The target was a DUF1203 domain-containing protein.

Target sequence: MSFIIRGLNGRAFSHLYGLPDDELRKKGAIRIHVDEYPCYPDRITLRDIPAGETGILLNHTYLDTDSPYRGSHAIFIWEGQSEEGVFRDTIPEVMQKRMISLRGFDHRDMLIEATIAQPGEVKEHILSLFKNDQVDFILAHNARQGCFSCRVERG

Starting binder sequence: GPDEGRALAERLFANHEHQDAIKVMKHAAEAKKLRGQDTPEAQQARRDLLAEVGRLLGRPPESLSVDEALEIAEKLEIVYIALVKEWAGDW

Predicted structure:
């Protein structure tokens, strides 16, 4: 059994890069200067944004569906990044070091199984959820604030 | 006053009402940019600011002056950004 974790496509955000702060605000986004590493987990590369770089806080629809589980959340992206992180059968460090809510969805986008992984346990819990053949994909959220982290697909 | 701005920032952050915070910041920036002008655009910017701050505070817009609303929005932005930075990493 295998899985793939893929960050968001950074090209979808390139129209925001380099805009003046007031233009970003018109688009519902805020630029944040990152003062200390590693406190800003980027959803494109699935790495923490380094100190001295900038992030953009924006609202992202992580599940655009007709089911009751349609959802959006504020997320950080690393300004300037275009290439998503890709992790095959491995866990990004930003997830590995955090408590992660893992939410298993069926092909109708209905939540059918869920678990919380302690730091270092994420891979074990992903594989356990995928033992249920009805789990089509997993959404991972950082457990403390509930913020969307990434989508996990079967490999 | 500024105490209202702080309280609003704390409430919006705790409730994950990110879009409301950005909307106030947007309207405040536009009203500040057009300060001192008596154009239809400047009048609309002031009305939008008063309406949004009033809605979030539960106060009628006519109970607020533009200067008061700008003061509230300025404090809201400072506190909200600080909260975002404090909690950005979830750990």
């Amino acid at each position: 059994m295998s899985f793939i974790i893929r960050g968001l496509n950074g090209r979808a955000f390139s129209h925001l890069y380099g805009l003046p702060d007031d233009e970003l605000r018109k688009k519902g986004a805020i630029r944040i200067h990152v003062d200390e590493y590693p406190c800003y987990p980027d959803r494109i590369t699935l790495r923490d944004i380094p100190a001295g770089e900038t992030g953009i806080l924006l609202n992202h629809t992580y599940l655009d569906t007709d089911s009751p589980y349609r959802g959006s959340h504020a997320i950080f992206i690393w300004e300037g990044q275009s290439e998503e992180g890709v992790f095959r059968d491995t866990i990004p460090e930003v997830m590995q070091k955090r408590m992660i809510s893992l939410r298993g969805f069926d092909h109708r986008d209905m939540l059918i199984e869920a678990t919380i992984a302690q730091p270092g346990e994420v891979k074990e819990h992903i594989l356990s959820l995928f033992k249920n053949d009805q789990v089509d994909f997993i959404l991972a959220h950082n457990a403390r604030q509930g913020c969307f982290s990434c989508r996990v697909e079967r490999g | 006053g500024p105490d209202e701005g702080r309280a609003l920032a704390e409430r919006l952050f705790a409730n994950h009402e990110h879009q409301d915070a950005i909307k106030v910041m947007k309207h405040a920036a536009e009203a500040k940019k057009l300060r001192g002008q008596d154009t239809p655009e400047a009048q609309q910017a002031r009305r939008d600011l008063l309406a949004e701050v009033g809605r979030l505070l539960g106060r009628p817009p006519e109970s607020l002056s533009v200067d008061e609303a700008l003061e509230i929005a300025e404090k809201l932005e400072i506190v909200y950004i600080a909260l975002v930075k404090e909690w950005a990493g979830d750990w």

Every structure here was computed, and every effect on binding was a prediction drawn from the modelled interface rather than a measurement.

Round 1 made the swap Val84Met in the binder's fourth helix, where the valine rested against the target's Leu57 and Phe76. What Val84Met did, in the prediction, was reduce binding. The variant could not be placed reliably on the target, perhaps because the longer methionine did not fit this hydrophobic spot. The starting design remained the running best.

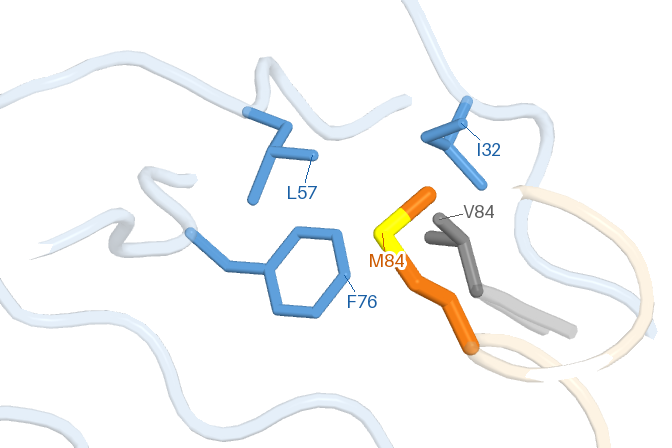
Val84Met beside target Ile32, Leu57 and Phe76, with the old side chain in gray, the new one in orange and the target's residues in blue. These views use one predicted model apiece and draw its polar contacts as dashes; the text counts only contacts that most of the models share.

Round 2 paired Ile22Ala in the second helix with Ala88Val in the fourth. Ile22 lay against target Gly28 and Ile30, and Ala88 against target Tyr40 and Phe76. For this variant, binding was expected to be weaker than the running best's. No dependable pose emerged. Lost packing at position 22, crowding at 88, or both could have been responsible.

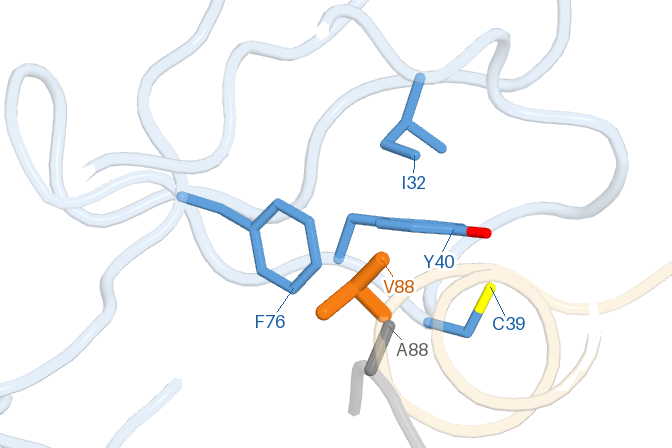
Ala88Val, overlaid on the earlier design's pose, near target Tyr40 and Phe76.

Round 3 combined Val84Met with Asp90Leu, both in the fourth helix. Val84 touched target Leu57 and Phe76, while Asp90 leaned on target Arg144. The predicted outcome was a loss of affinity. The binder's placement was uncertain, and since Val84Met had already fared poorly alone, little could be inferred about the leucine.

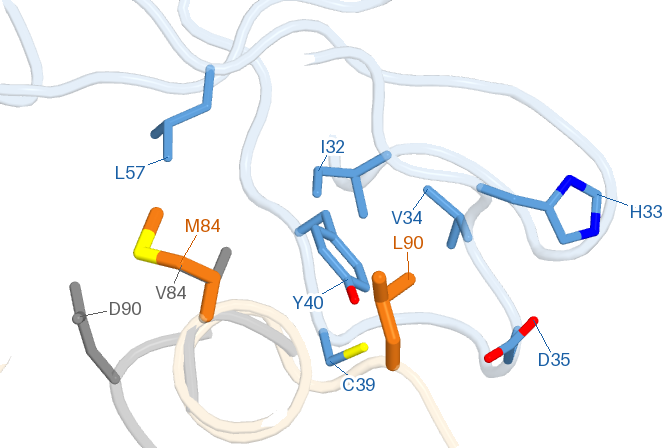
Asp90Leu and Val84Met, overlaid on the earlier design's pose, with target residues including Ile32, Tyr40 and Leu57.

Round 4 tried Ala29Asp in the second helix, where the alanine only grazed target Arg25. The computed verdict on binding was strongly favorable. Asp29 formed a salt bridge with Arg25 and also met target Asp22, although binder Met25 lost contact with target Ile30. Pairing a carboxylate with the positively charged arginine probably drove the gain. This variant became the running best.

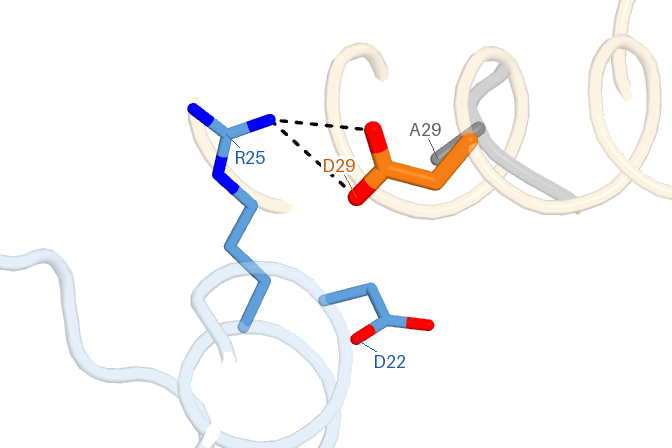
Ala29Asp with target Asp22 and Arg25.

Round 5 tested Ala88Val alone, replacing the methyl group that sat against target Tyr40 and Phe76. Against the running best, it was predicted to lose on binding. Valine kept both aromatic neighbors and added target Cys39, but binder Val84 lost target Leu57, and binder Trp91 lost its packing and hydrogen bond with target Ala74. The extra bulk seemed to push neighboring side chains out of place.

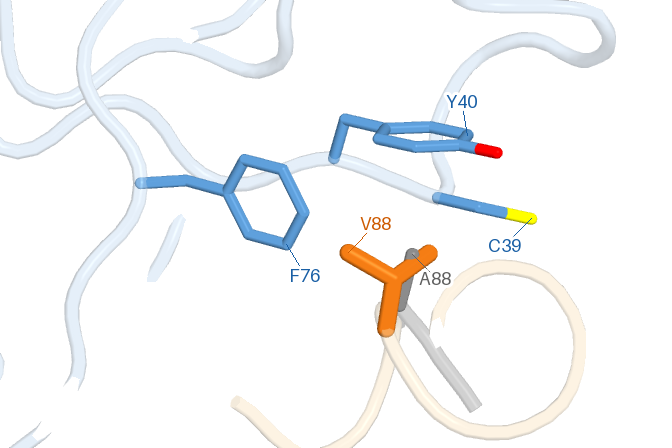
Ala88Val with target Cys39, Tyr40 and Phe76.

Round 6 introduced Asp90Tyr, at an aspartate that now both touched target Arg144 and formed a salt bridge with it. What the swap did was sharply reduce predicted binding. Tyrosine still lay against Arg144 and hydrogen-bonded to it, but the charge pairing was gone, which was the likely cost. Elsewhere, binder Met25 regained target Ile30, while binder Trp91 lost its hydrogen bond to target Ala74.

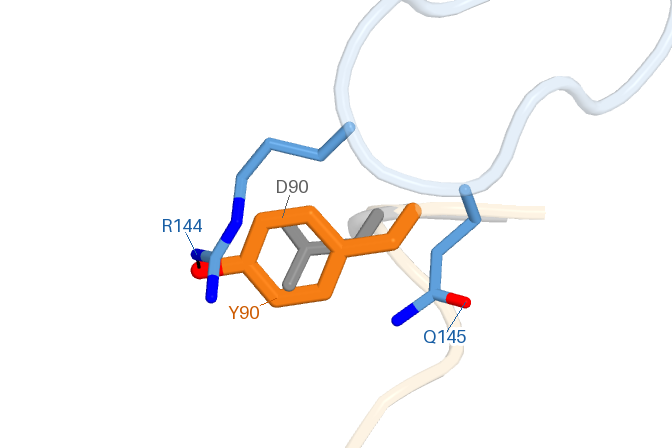
Asp90Tyr with target Arg144 and Gln145.

Round 7 brought together Asp29Trp and Trp87Leu. Asp29 touched target Asp22 and paired with target Arg25, while Trp87, in the fourth helix, rested on target Arg144. Binding was expected to be far weaker than the running best's. There was no trustworthy pose to inspect. Removing the salt bridge was a plausible cause, though the smaller side chain at 87 could also have contributed.

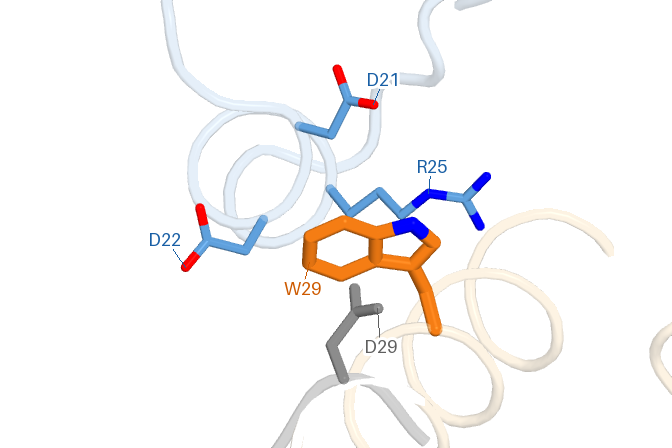
Asp29Trp with target Asp21, Asp22 and Arg25.

Round 8 made Val84Lys, at a valine now nestled among target Ile32, Leu57 and Phe76. The predicted outcome was a large loss of affinity, with no clear binding arrangement. Burying a charge among nonpolar groups is costly, and the earlier methionine result suggested that a long side chain was itself unwelcome here.

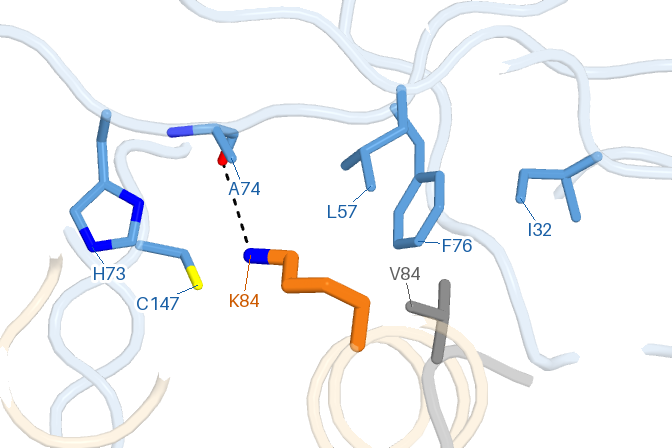
Val84Lys among target residues including Ile32, Leu57 and Phe76.

Round 9 moved one residue along the helix with Lys85Tyr. The lysine lay against target Ile32 and formed a salt bridge with target Asp35. The computed verdict on binding was strongly unfavorable, and the complex could not be modelled with confidence. Lysine offers both a flexible hydrocarbon stem and a charged tip, a combination that a rigid, neutral ring probably could not replace.

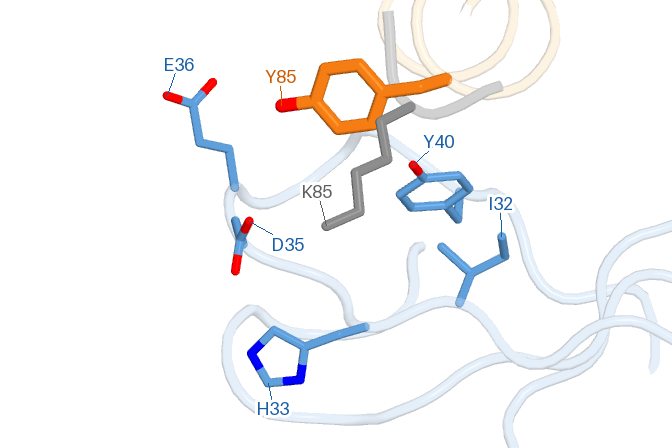
Lys85Tyr near target Ile32, Asp35 and Tyr40.

Round 10 changed the binder's C-terminal loop residue with Trp91Leu. The tryptophan contacted target Leu57, Ala74, Phe76 and Cys147 and hydrogen-bonded to Ala74's backbone, while its own backbone bonded to target Arg43 and Asn142. Against the running best, the swap was predicted to roughly tie on binding. Leucine retained Arg43, Phe76 and Cys147 and reached target Gln145, which also gained a hydrogen bond from binder His16. These additions may have offset the losses. The running best kept Trp91.

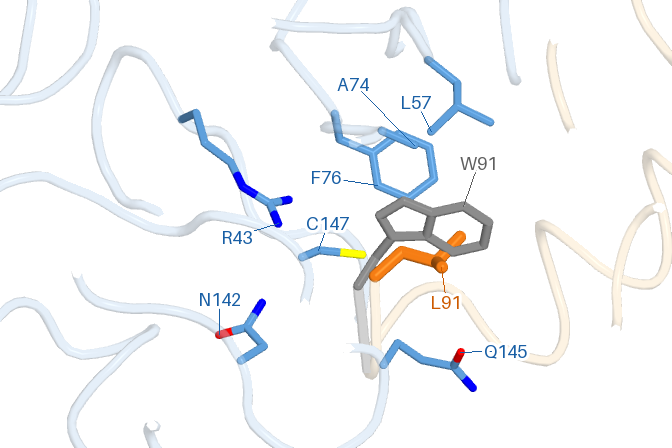
Trp91Leu with target residues including Arg43, Phe76, Gln145 and Cys147.

Round 11 joined Glu77Met and Gly89Ala in the fourth helix. Glu77 formed a salt bridge with target Arg25, and Gly89's backbone hydrogen-bonded to target Cys39 and Arg98. What the pair did was lower the modelled affinity. Ala89 preserved the backbone bonds, but Met77 scarcely reached Arg25, which also traded packing with binder Met25 for packing with binder Asp29. The missing salt bridge was the likelier cause, though neither swap was tested alone.

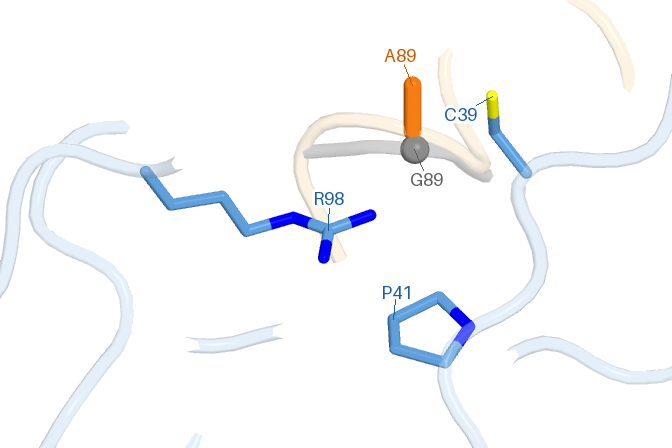
Gly89Ala with target Cys39, Pro41 and Arg98.

Round 12 combined Ile22Val and Ala88Met. Ile22 now spanned target Arg25, Gly28, Ala29 and Ile30, and Ala88 still faced target Tyr40 and Phe76. For this variant, binding was expected to be much weaker than the running best's. Its position on the target was unresolved. As in round 2, shrinking residue 22 while enlarging residue 88 probably spoiled the fit.

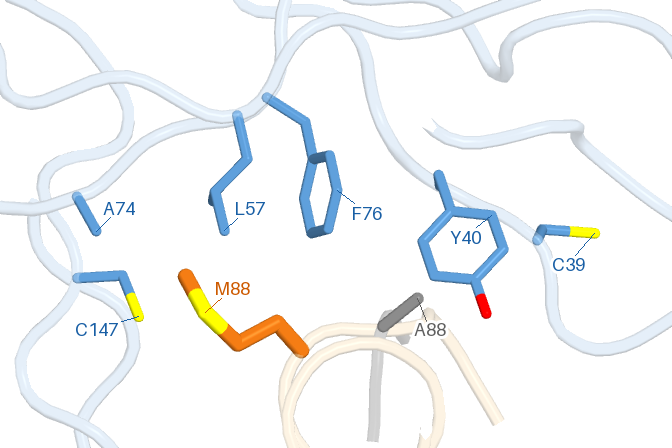
Ala88Met near target Cys39, Tyr40 and Phe76.

Round 13 made Glu77Tyr and Asp90Tyr, replacing the acidic partners of target Arg25 and Arg144, respectively. The predicted outcome was a steep drop in affinity. No reliable contacts could be read, but neutral tyrosines could not have sustained either salt bridge, and Asp90Tyr alone had already been very costly.

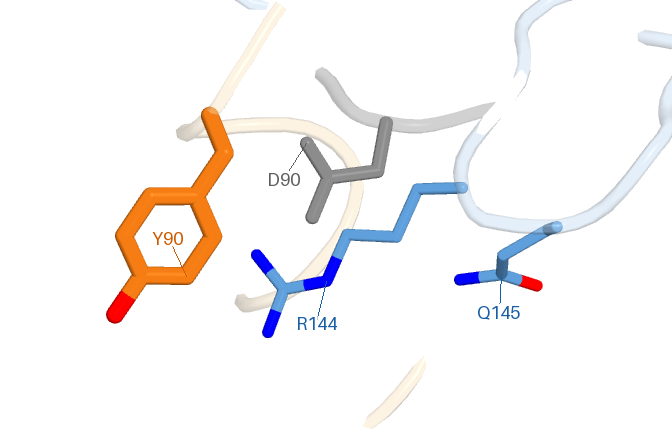
Asp90Tyr, overlaid on the earlier design's pose, with target Arg144 and Gln145.

Round 14 paired Trp87His with Trp91Phe. Trp87 lay on target Arg144, and Trp91 occupied the patch formed by target Leu57, Ala74, Phe76 and Cys147. The computed verdict on binding was favorable. Phe91 kept that packing and the backbone bonds to target Arg43 and Asn142, giving up the hydrogen bond to Ala74. His87 merely brushed target Gln145, which binder Asp90 now also touched. The smaller rings may have settled more easily, but the contacts did not clearly explain the gain. Both swaps were carried forward.

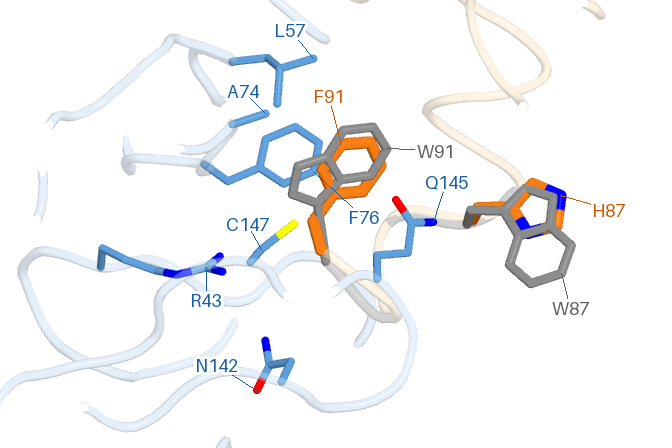
Trp91Phe and Trp87His with target residues including Leu57, Phe76, Gln145 and Cys147.

Round 15 tried Ala88Val with Phe91His. Ala88 met target Tyr40 and Phe76, while Phe91 covered the adjoining hydrophobic patch. Against the running best, the pair was predicted to lose heavily on binding, and it yielded no convincing pose. Valine had been unfavorable alone, and a polar histidine on that patch may have added to the cost.

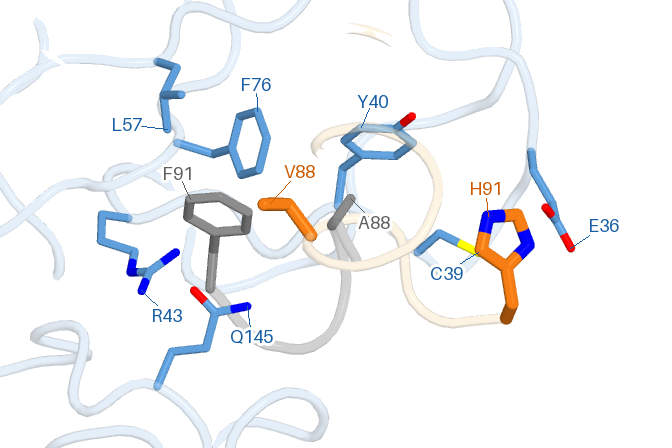
Phe91His and Ala88Val, overlaid on the earlier design's pose, with target residues including Tyr40, Leu57 and Phe76.

Round 16 combined His16Asp, in a loop, with Lys26Ala, in the second helix. His16 touched target Gln145, and binder Lys26 lay against the target's Arg25 and Lys26. What these swaps did was boost predicted binding. Asp16 only skimmed target His73 and Gln145, Ala26 stayed against Arg25, and binder Met25 and Ile81 both picked up target Ile30. Removing a positive charge from a positive neighborhood plausibly helped, although the swaps were not separated. Both entered the running best.

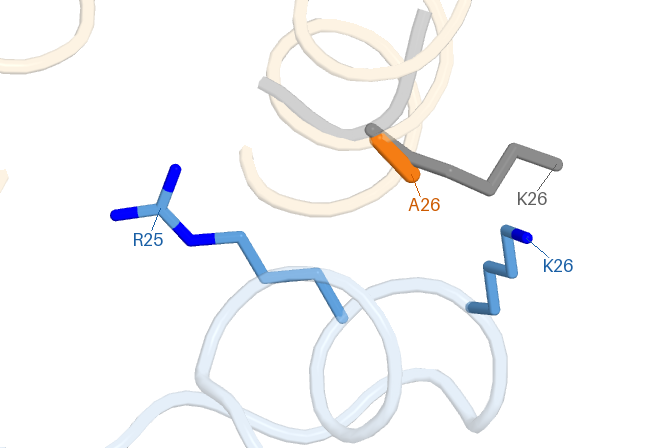
Binder Lys26Ala with target Arg25 and Lys26.

Round 17 made Asp16Ala, at the loop residue that lightly touched target His73 and Gln145. Binding was expected to be on par with the running best's. Alanine had no consistent contact with the target, and the tie suggested that the aspartate's charge contributed little. The running best kept Asp16.

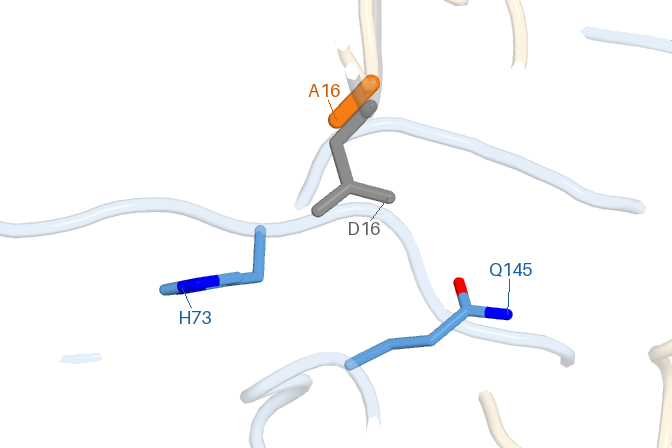
Asp16Ala with target His73 and Gln145.

The best design overall came from round 16. It carried His16Asp, Lys26Ala, Ala29Asp, Trp87His and Trp91Phe, had a confidently modelled interface, and was predicted to bind far better than the start.

Final binder sequence: GPDEGRALAERLFANDEHQDAIKVMAHADEAKKLRGQDTPEAQQARRDLLAEVGRLLGRPPESLSVDEALEIAEKLEIVYIALVKEHAGDF

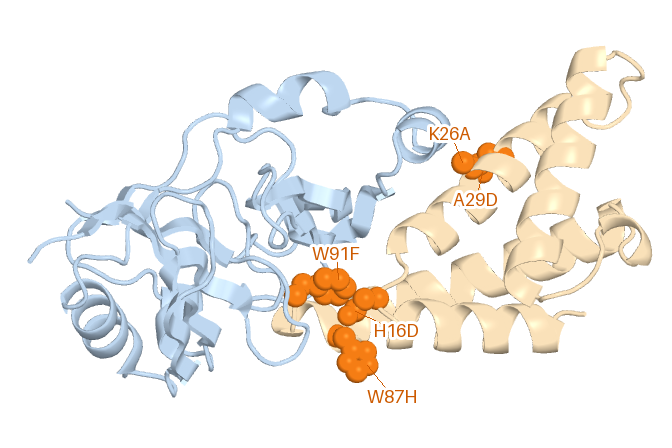
The whole final complex, with the target in pale blue, the binder in pale orange and the side chains that differ from the start as orange spheres.

Taken together, the predictions favored a closely fitted hydrophobic center flanked by complementary charges. On the binder's second helix, that meant Ile22 and Met25 against target Ile30, an aspartate at 29 for target Arg25, and probably a small, neutral residue at 26. On the fourth helix, it meant acids at 77 and 90 for target Arg25 and Arg144, and a lysine at 85 for target Asp35. Binder Ile81 and the compact Val84 and Ala88 covered the target's nonpolar surface around Ile32, Tyr40, Leu57 and Phe76. Binder residues 89 and 91 supplied backbone hydrogen bonds, and 91 accepted several hydrophobic side chains, with phenylalanine in the best design. The predictions argued against length or charge at 84, extra bulk at 88, especially alongside a smaller residue at 22, and trading the salt-bridging side chains for neutral ones.